# Mutating a minibinder against a thymidylate synthase/dCMP hydroxymethylase domain

A site that mixes aromatic rings, charged side chains and exposed loop backbone poses a chemical problem. A binder gains by covering nonpolar surface, but it pays for each polar group that it takes out of water and leaves without a partner. Here such a site belongs to a bacterial thymidylate synthase/dCMP hydroxymethylase domain-containing protein, and the binder is a helical miniprotein of 73 residues.

Target sequence: MKQIITKTAGLAWQTALKCVDEEGHKVKDGVKDLKEVMNVFLTVENPDQSDLILEKFADQAMVDWMRKNFLSLEPVANWGYSYGQRFTDYYGIDQIAGIVEKLKKNQESKSATITLMDPKGDVGHMPCIVALDFKIRDGKLMTTAFFRSQDVGKKIYADIICLGEISKKIADAVNTKNGELNILIVSLHLYEEDRDKFTPVLKS

Starting binder sequence: RSAMQEIVEELVEESKLFADLLEAAGIKDEILNGGLSNEEVFEILEDGLSPYFDDEDNLNAFLERLREKLEAQ

The predicted pose of the binder on its target:
């Protein structure tokens, strides 16, 4: 298991990218080659904090689209879901509102967890985020996310940004400070075709 | 216009999030307004949307659903 602890989302992106580039093993995804590090535990201490790495290198179109996906109550065409739908209208259930209500009622709750998986519907295509867990300890909301898969080049920073926005919203609603974002990633990978595209992030 | 262009137009009308995806990928105008064969539409979708899918299985599942819609016509 690999542990990575960084202060901000851009530093997390850079450090995770270096980890995969330097320590990753060759794996295939169909005809595409990738490098992979399995079972990475990543901590972002200040997920809300901006940094120069994101400002300089993040693809804003990716970030903007991911944010829309996290907030939408509509499926993405034939994908059968959006993250927003699974967060706030999952079979008619607003899981985020449920977390807020539970933590207001019992700040020490150990059962403030949501799932994004659909065992019945996710036969051929499933989300990368499996579950989110929330704990209030020492006056801070601590968020843990479980990813079955994460593209360290194209997507990780957009997911971290969007998860930080969810955690901040929950923290504000329950009147606590927003704390760290912890992320377990089973398959952290970089497609070989993308390596040159992200060299500036590696070298910054 | 090809049958695939009409299918994509219908999906864009049904899903604002999908329309936004095509815009983010920079391929919306070409697909909706170009003179494209069915095969050309599939190639543009595959290349343009690939960055937004985690793996080839998820992208292929999406493309296969589109092929099923095409075949149902």
């Amino acid at each position: 298991m690999k542990q990575i602890i960084t202060k901000t989302a851009g530093l997390a992106w850079q450090t995770a990218l270096k980890c995969v580039d330097e320590e990753g093993h060759k794996v295939k995804d169909g005809v595409k080659d990738l490098k992979e590090v399995m079972n990475v535990f990543l901590t972002v201490e200040n997920p809300d904090q901006s940094d120069l790495i994101l400002e300089k290198f993040a693809d804003q179109a990716m970030v903007d689209w991911m944010r829309k996906n996290f907030l939408s109550l509509e499926p993405v065409a034939n994908w059968g879901y959006s993250y927003g739908q699974r967060f706030t209208d999952y079979y008619g259930i607003d899981q985020i509102a449920g977390i807020v209500e539970k933590l207001k009622k019992n700040q020490e709750s150990k059962s403030a967890t949501i799932t994004l998986m659909d065992p019945k519907g996710d036969v051929g295509h499933m989300p990368c985020i499996v579950a989110l867990d929330f704990k209030i300890r020492d006056g801070k909301l601590m968020t843990t996310a479980f990813f079955r898969s994460q593209d360290v080049g194209k997507k990780i920073y957009a997911d971290i940004i969007c998860l930080g926005e969810i955690s901040k919203k929950i923290a504000d609603a329950v009147n606590t400070k927003n704390g760290e974002l912890n992320i377990l990633i089973v398959s952290l990978h970089l497609y070989e075709e993308d390596r040159d595209k992200f060299t500036p992030v590696l070298k910054s | 216009r090809s049958a695939m262009q009409e299918i994509v137009e219908e999906l864009v009308e049904e899903s604002k999030l999908f329309a936004d995806l095509l815009e983010a990928a920079g391929i919306k105008d070409e697909i909706l307004n170009g003179g494209l064969s069915n095969e050309e539409v599939f190639e543009i979708l595959e290349d343009g949307l690939s960055p937004y899918f985690d793996d080839e299985d998820n992208l292929n599942a999406f493309l296969e659903r589109l092929r099923e819609k095409l075949e149902a016509q």

Each design adds a mutation to the incumbent, the best binder so far. All structures and changes in binding come from computation, not from measurement.

## Design 1: Arg65→Lys

With Arg65→Lys in the binder's fifth helix, predicted affinity is much higher, and this design becomes the incumbent. Arginine lies against target Trp79 and hydrogen bonds to its backbone, whereas lysine keeps only the packing.

Elsewhere, binder Leu17, Asp20 and Phe62 gain contact with target Pro75, Trp65 and Ala77, respectively, while binder Ala24 leaves Trp65. The slimmer lysine may let the wider interface settle better, since the local change alone does not explain so large a gain.

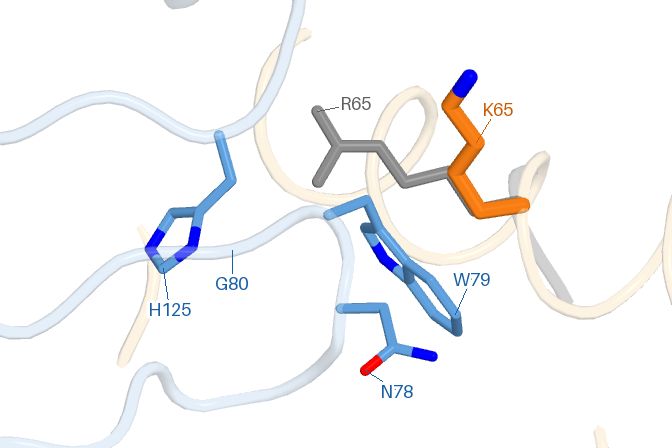
Arg65→Lys, with the old side chain in gray, the new one in orange, and target Asn78, Trp79, Gly80 and His125 in blue. Each close-up shows one of several predicted models, with close polar atoms joined by dashes; the text goes by what most predictions agree on, which may be fewer bonds.

## Design 2: Lys16→Arg

Lys16→Arg, in the second helix, is computed to be unfavorable. Lysine only grazes target Glu74. Arginine makes a backbone hydrogen bond to it, but binder Leu17 loses contact with target Pro75. Conserving a charge does not guarantee that neighboring contacts survive.

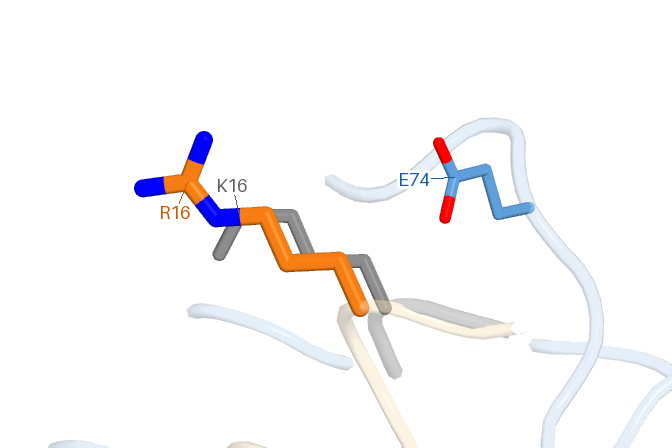
Lys16→Arg beside target Glu74.

## Design 3: Pro51→Gly

Pro51→Gly, in the fourth helix, lowers predicted affinity. The proline ring rests against target Lys154, while glycine merely brushes that region. Among other shifts, binder Phe53 loses target His125, although binder Asp54 gains a hydrogen bond to target Tyr81. Proline supplies both nonpolar surface and a restrained backbone, and either could help position the loop that follows.

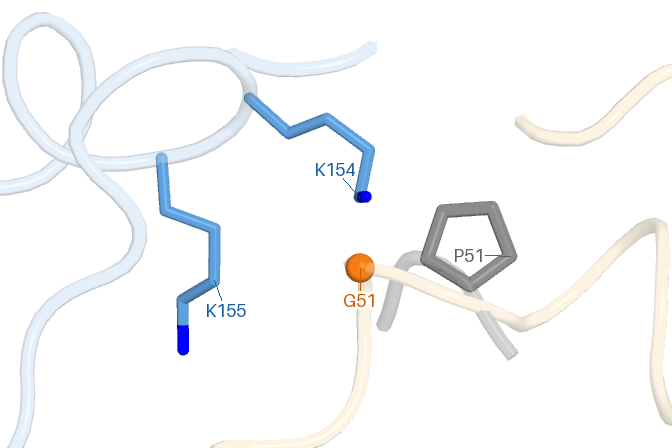
Pro51→Gly with target Lys154 and Lys155.

## Design 4: Lys16→Pro

After Lys16→Pro, predicted affinity is essentially unchanged, and the incumbent stays. The marginal contact with target Glu74 disappears, and proline finds no lasting partner. This suggests that a positive charge is dispensable here, despite the nearby acid.

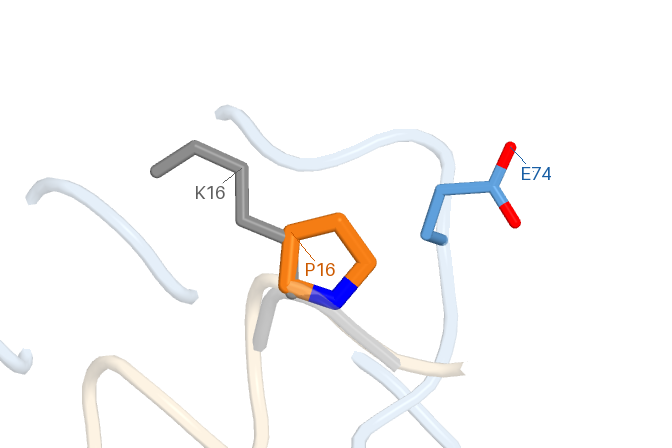
Lys16→Pro shown with target Glu74.

## Design 5: Lys16→Ile

Predicted affinity is lower with Lys16→Ile. Like lysine, isoleucine hardly reaches target Glu74. The differences lie nearby: binder Leu17 loses target Trp65 and Pro75, and binder Asp20 also loses Trp65, although binder Ala24 gains it. A side chain branched close to the backbone may shift how this helix sits.

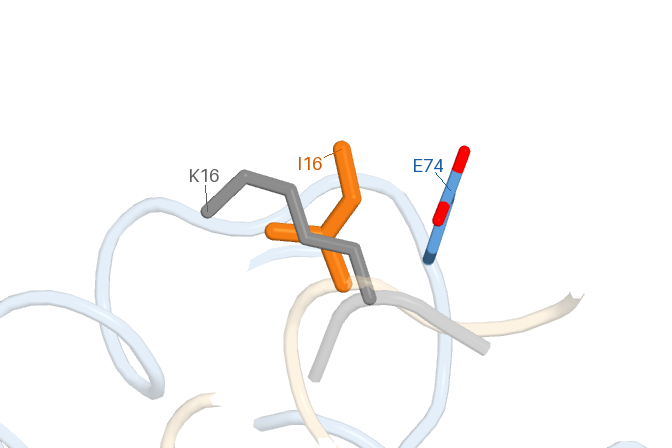
Lys16→Ile near target Glu74.

## Design 6: Leu17→Val

Leu17→Val, in the second helix, is computed to be strongly unfavorable. Leucine nestles among target Trp65, Lys68, Ser72, Pro75, Val76 and Ser82. The valine design cannot be placed reliably on the target, so its contacts are unknown. Valine is one carbon shorter and plausibly fails to reach into this hollow.

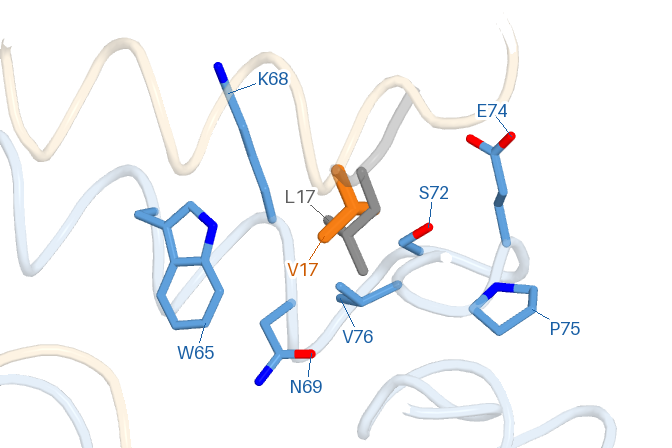
Leu17→Val among target residues including Trp65, Lys68, Ser72 and Val76.

## Design 7: Phe62→Gln

The fifth-helix mutation Phe62→Gln gives lower predicted affinity. Phenylalanine covers target Val76, Ala77 and Trp79 and makes a backbone hydrogen bond to Trp79. Glutamine instead touches and hydrogen bonds to target Trp79 and His125. The surrounding packing also rearranges, with binder Leu11 leaving Trp79 and binder Leu21 reaching it. The new polar bonds apparently do not repay the loss of an aromatic ring on a nonpolar patch.

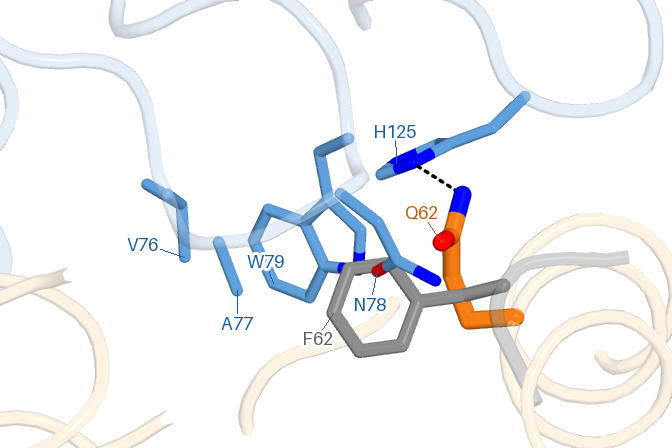
Phe62→Gln with target Val76, Ala77, Asn78, Trp79 and His125.

## Design 8: Asp54→Leu

Predicted affinity is far lower after Asp54→Leu, in the loop between the fourth and fifth helices. Aspartate sits against target Cys128, forms a salt bridge with target Arg148, and hydrogen bonds to target Ser149, with a backbone hydrogen bond to target Tyr191. Leucine retains only the Cys128 contact. It resembles aspartate in shape but has no charge or side-chain acceptor, so it probably leaves these polar groups poorly satisfied.

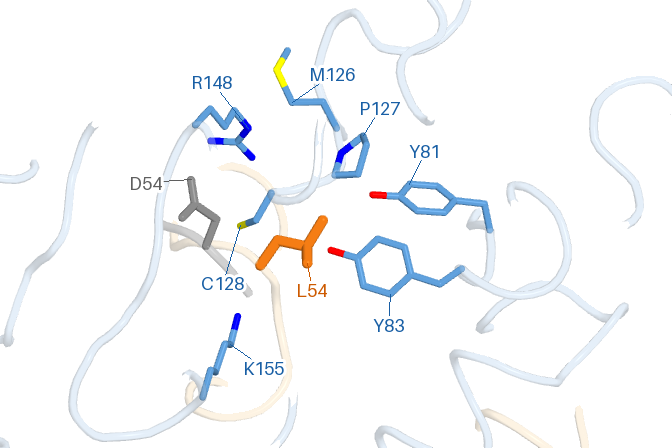
Asp54→Leu among target residues including Tyr81, Cys128, Arg148 and Lys155.

## Design 9: Lys16→Leu

Lys16→Leu is computed to be unfavorable. A backbone hydrogen bond to target Glu74 replaces lysine's faint contact, and nothing else changes at the interface. The contacts do not explain this result.

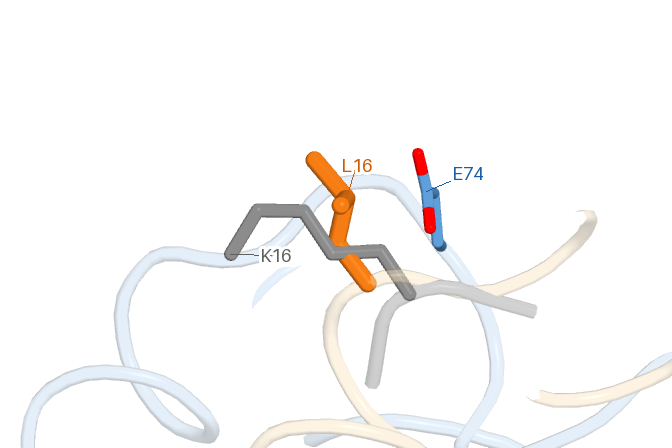
Lys16→Leu alongside target Glu74.

## Design 10: Leu17→Ile

Leu17→Ile sharply lowers predicted affinity. Isoleucine keeps target Ser72 and Val76 but loses Trp65, Lys68, Pro75 and Ser82. The disturbance extends to binder Phe62, which gives up target Val76 and Ala77 and its backbone hydrogen bond to target Trp79.

Isoleucine has the same atoms as leucine but, like valine, branches at the first side-chain carbon. Together, the two mutations suggest that this position depends on leucine's shape as well as its hydrophobicity.

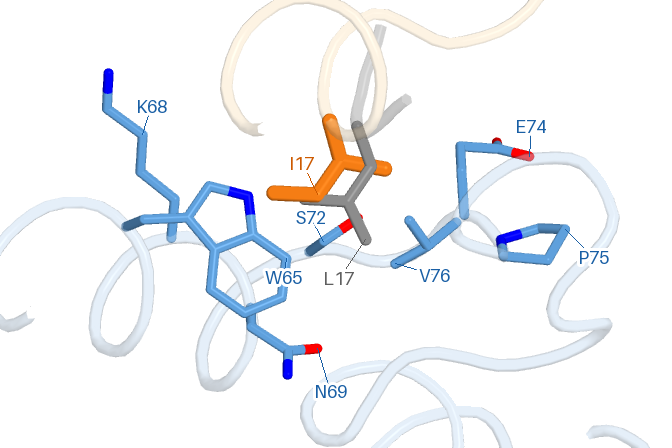
Leu17→Ile with target residues including Trp65, Ser72, Pro75 and Val76.

## Design 11: Ala24→Leu

With Ala24→Leu in the second helix, predicted affinity is lower. Alanine skims target Ala61 and Trp65, whereas leucine presses against both and against target Asp64 and Lys68. New polar contacts form to target Glu74 and Lys155, but binder Leu17, Asp20 and Asp54 lose their respective links to target Pro75, Trp65 and Ser149. The added bulk may nudge the binder away from a better fit elsewhere.

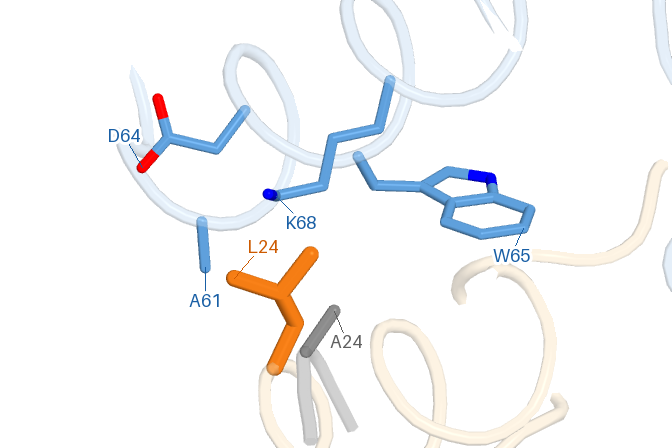
Ala24→Leu facing target Ala61, Asp64, Trp65 and Lys68.

## Design 12: Asn58→Thr

Asn58→Thr, in the fifth helix, is computed to be roughly neutral and is not carried forward. Asparagine leans on target His125 and hydrogen bonds to the backbone of target Met126. Threonine has only glancing contact with target Gly124 and His125. The lost interactions seem to offer little net benefit, perhaps because water can replace the hydrogen bond.

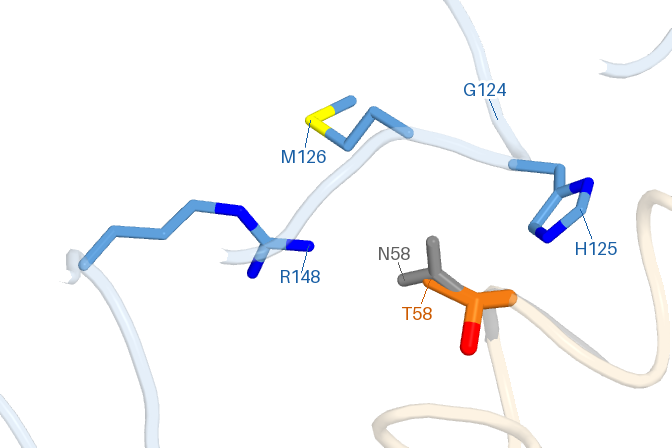
Asn58→Thr with target Gly124, His125, Met126 and Arg148.

## Design 13: Asn58→Ile

For Asn58→Ile, predicted affinity is lower than the incumbent's. Isoleucine keeps the contact with target His125 and loses the bond to target Met126. Threonine loses that bond without a penalty, so isoleucine's larger nonpolar side chain is the likelier cause.

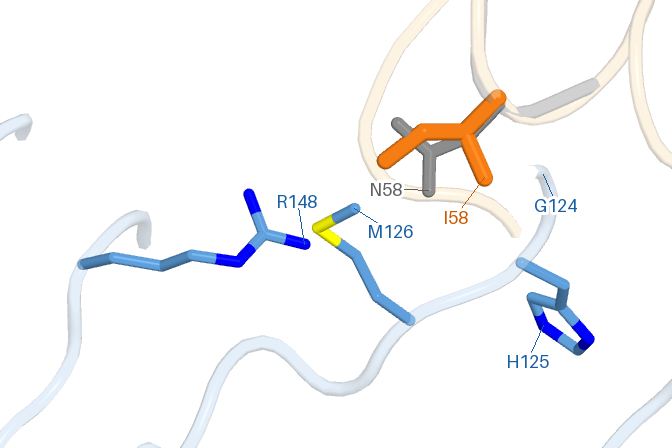
Asn58→Ile near target Gly124, His125, Met126 and Arg148.

## Design 14: Glu56→Lys

The charge reversal Glu56→Lys, in the fifth helix, is computed to be unfavorable. Glutamate lies close to the similarly charged target Asp29. Lysine removes that apparent repulsion and keeps the backbone hydrogen bond to Asp29, but forms no salt bridge. Farther along the helix, binder Ala61 gains target His125, while binder Phe62 loses its backbone bond to target Trp79. That loss may outweigh any electrostatic relief.

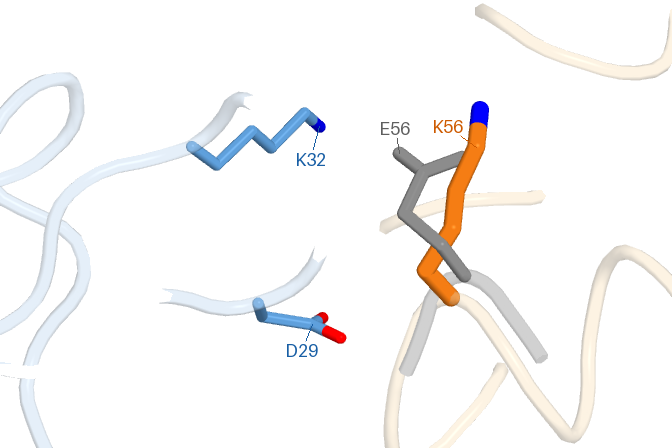
Glu56→Lys with target Asp29 and Lys32.

## Design 15: Ser15→Asn

Ser15→Asn, in the loop before the second helix, is computed to be favorable and joins Lys65 in the new incumbent. Serine hydrogen bonds to the backbone of target Pro75 and Val76. Asparagine bonds to the backbone of target Pro75 and Ala77, lies against Ala77, and adds a hydrogen bond to target Asn78.

Binder Phe18 also gains Ala77, while binder Leu17 loses target Pro75 and Ser82. The longer side chain, whose amide has separate donor and acceptor groups, seems better able to span this target loop.

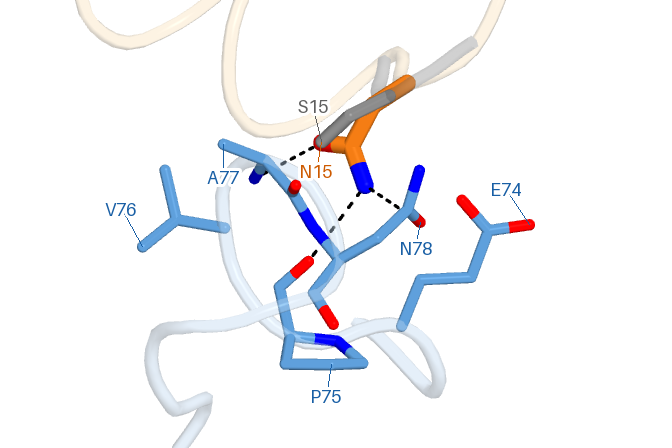
Ser15→Asn beside target Glu74, Pro75, Val76, Ala77 and Asn78.

## Design 16: Pro51→Gly

Made on the incumbent that now carries Asn15, Pro51→Gly gives much lower predicted affinity. Glycine again gives up proline's close contact with target Lys154. This time binder Ser50 loses its hydrogen bond to target Lys32, and binder Asp54 trades its salt bridge with target Arg148 for hydrogen bonds to target Tyr81 and Tyr83. These lost polar contacts could explain why the penalty is larger than before.

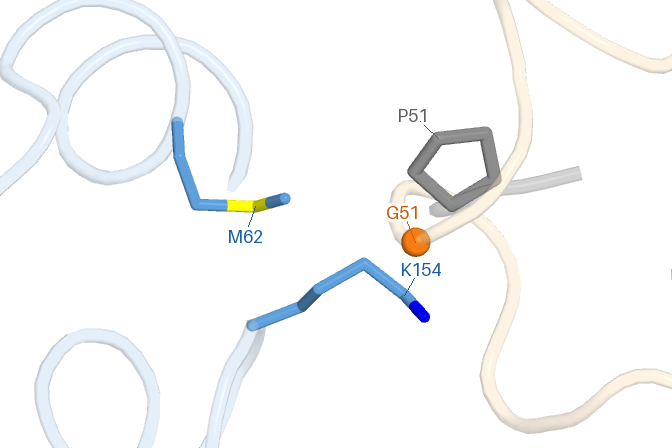
Pro51→Gly with target Met62 and Lys154.

## Design 17: Leu21→Met

Leu21→Met, in the second helix, lowers predicted affinity. Leucine rests on target Trp65, and methionine keeps that contact while also reaching target Val76. The contacts do not account for the decline, though ordering a more flexible side chain may carry a cost.

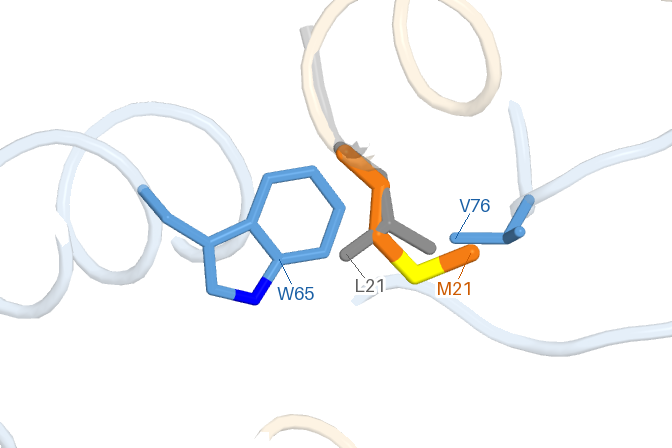
Leu21→Met beside target Trp65 and Val76.

## The final design: Arg65→Lys and Ser15→Asn

The best design carries Arg65→Lys and Ser15→Asn. Its predicted affinity is much higher than that of the starting binder, and its interface is modelled with confidence.

Final binder sequence: RSAMQEIVEELVEENKLFADLLEAAGIKDEILNGGLSNEEVFEILEDGLSPYFDDEDNLNAFLEKLREKLEAQ

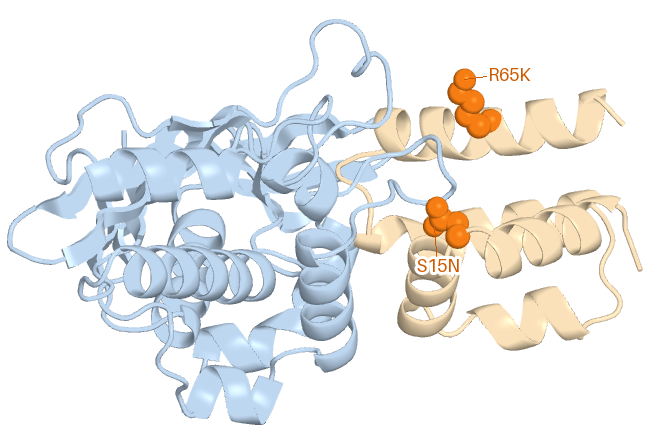
The final complex, with the target in pale blue, the binder in pale orange, and the side chains from Ser15→Asn and Arg65→Lys as orange spheres.

## What this target wants from a binder

The predictions favor well-fitted nonpolar side chains around target Trp65, Val76 and Trp79. In the binder, this means leucine at position 17 above all, leucine at 21 and phenylalanine at 62, with lysine preferred to arginine at 65. They also favor specific polar partners: aspartate at binder position 54 for target Arg148 and Ser149, and asparagine at 15 for the target loop from Pro75 to Asn78. Proline suits binder position 51, against target Lys154, and alanine is preferred to the bulkier leucine at 24.

The changes most strongly disfavored by the predictions are valine or isoleucine at binder position 17, leucine at 54 and glycine at 51. Lysine at 56 and isoleucine at 58 are also best avoided. Position 58 tolerates threonine and position 16 tolerates proline, but arginine, isoleucine and leucine at 16 all lower predicted affinity. An added contact is therefore best judged together with its effect on the rest of the interface.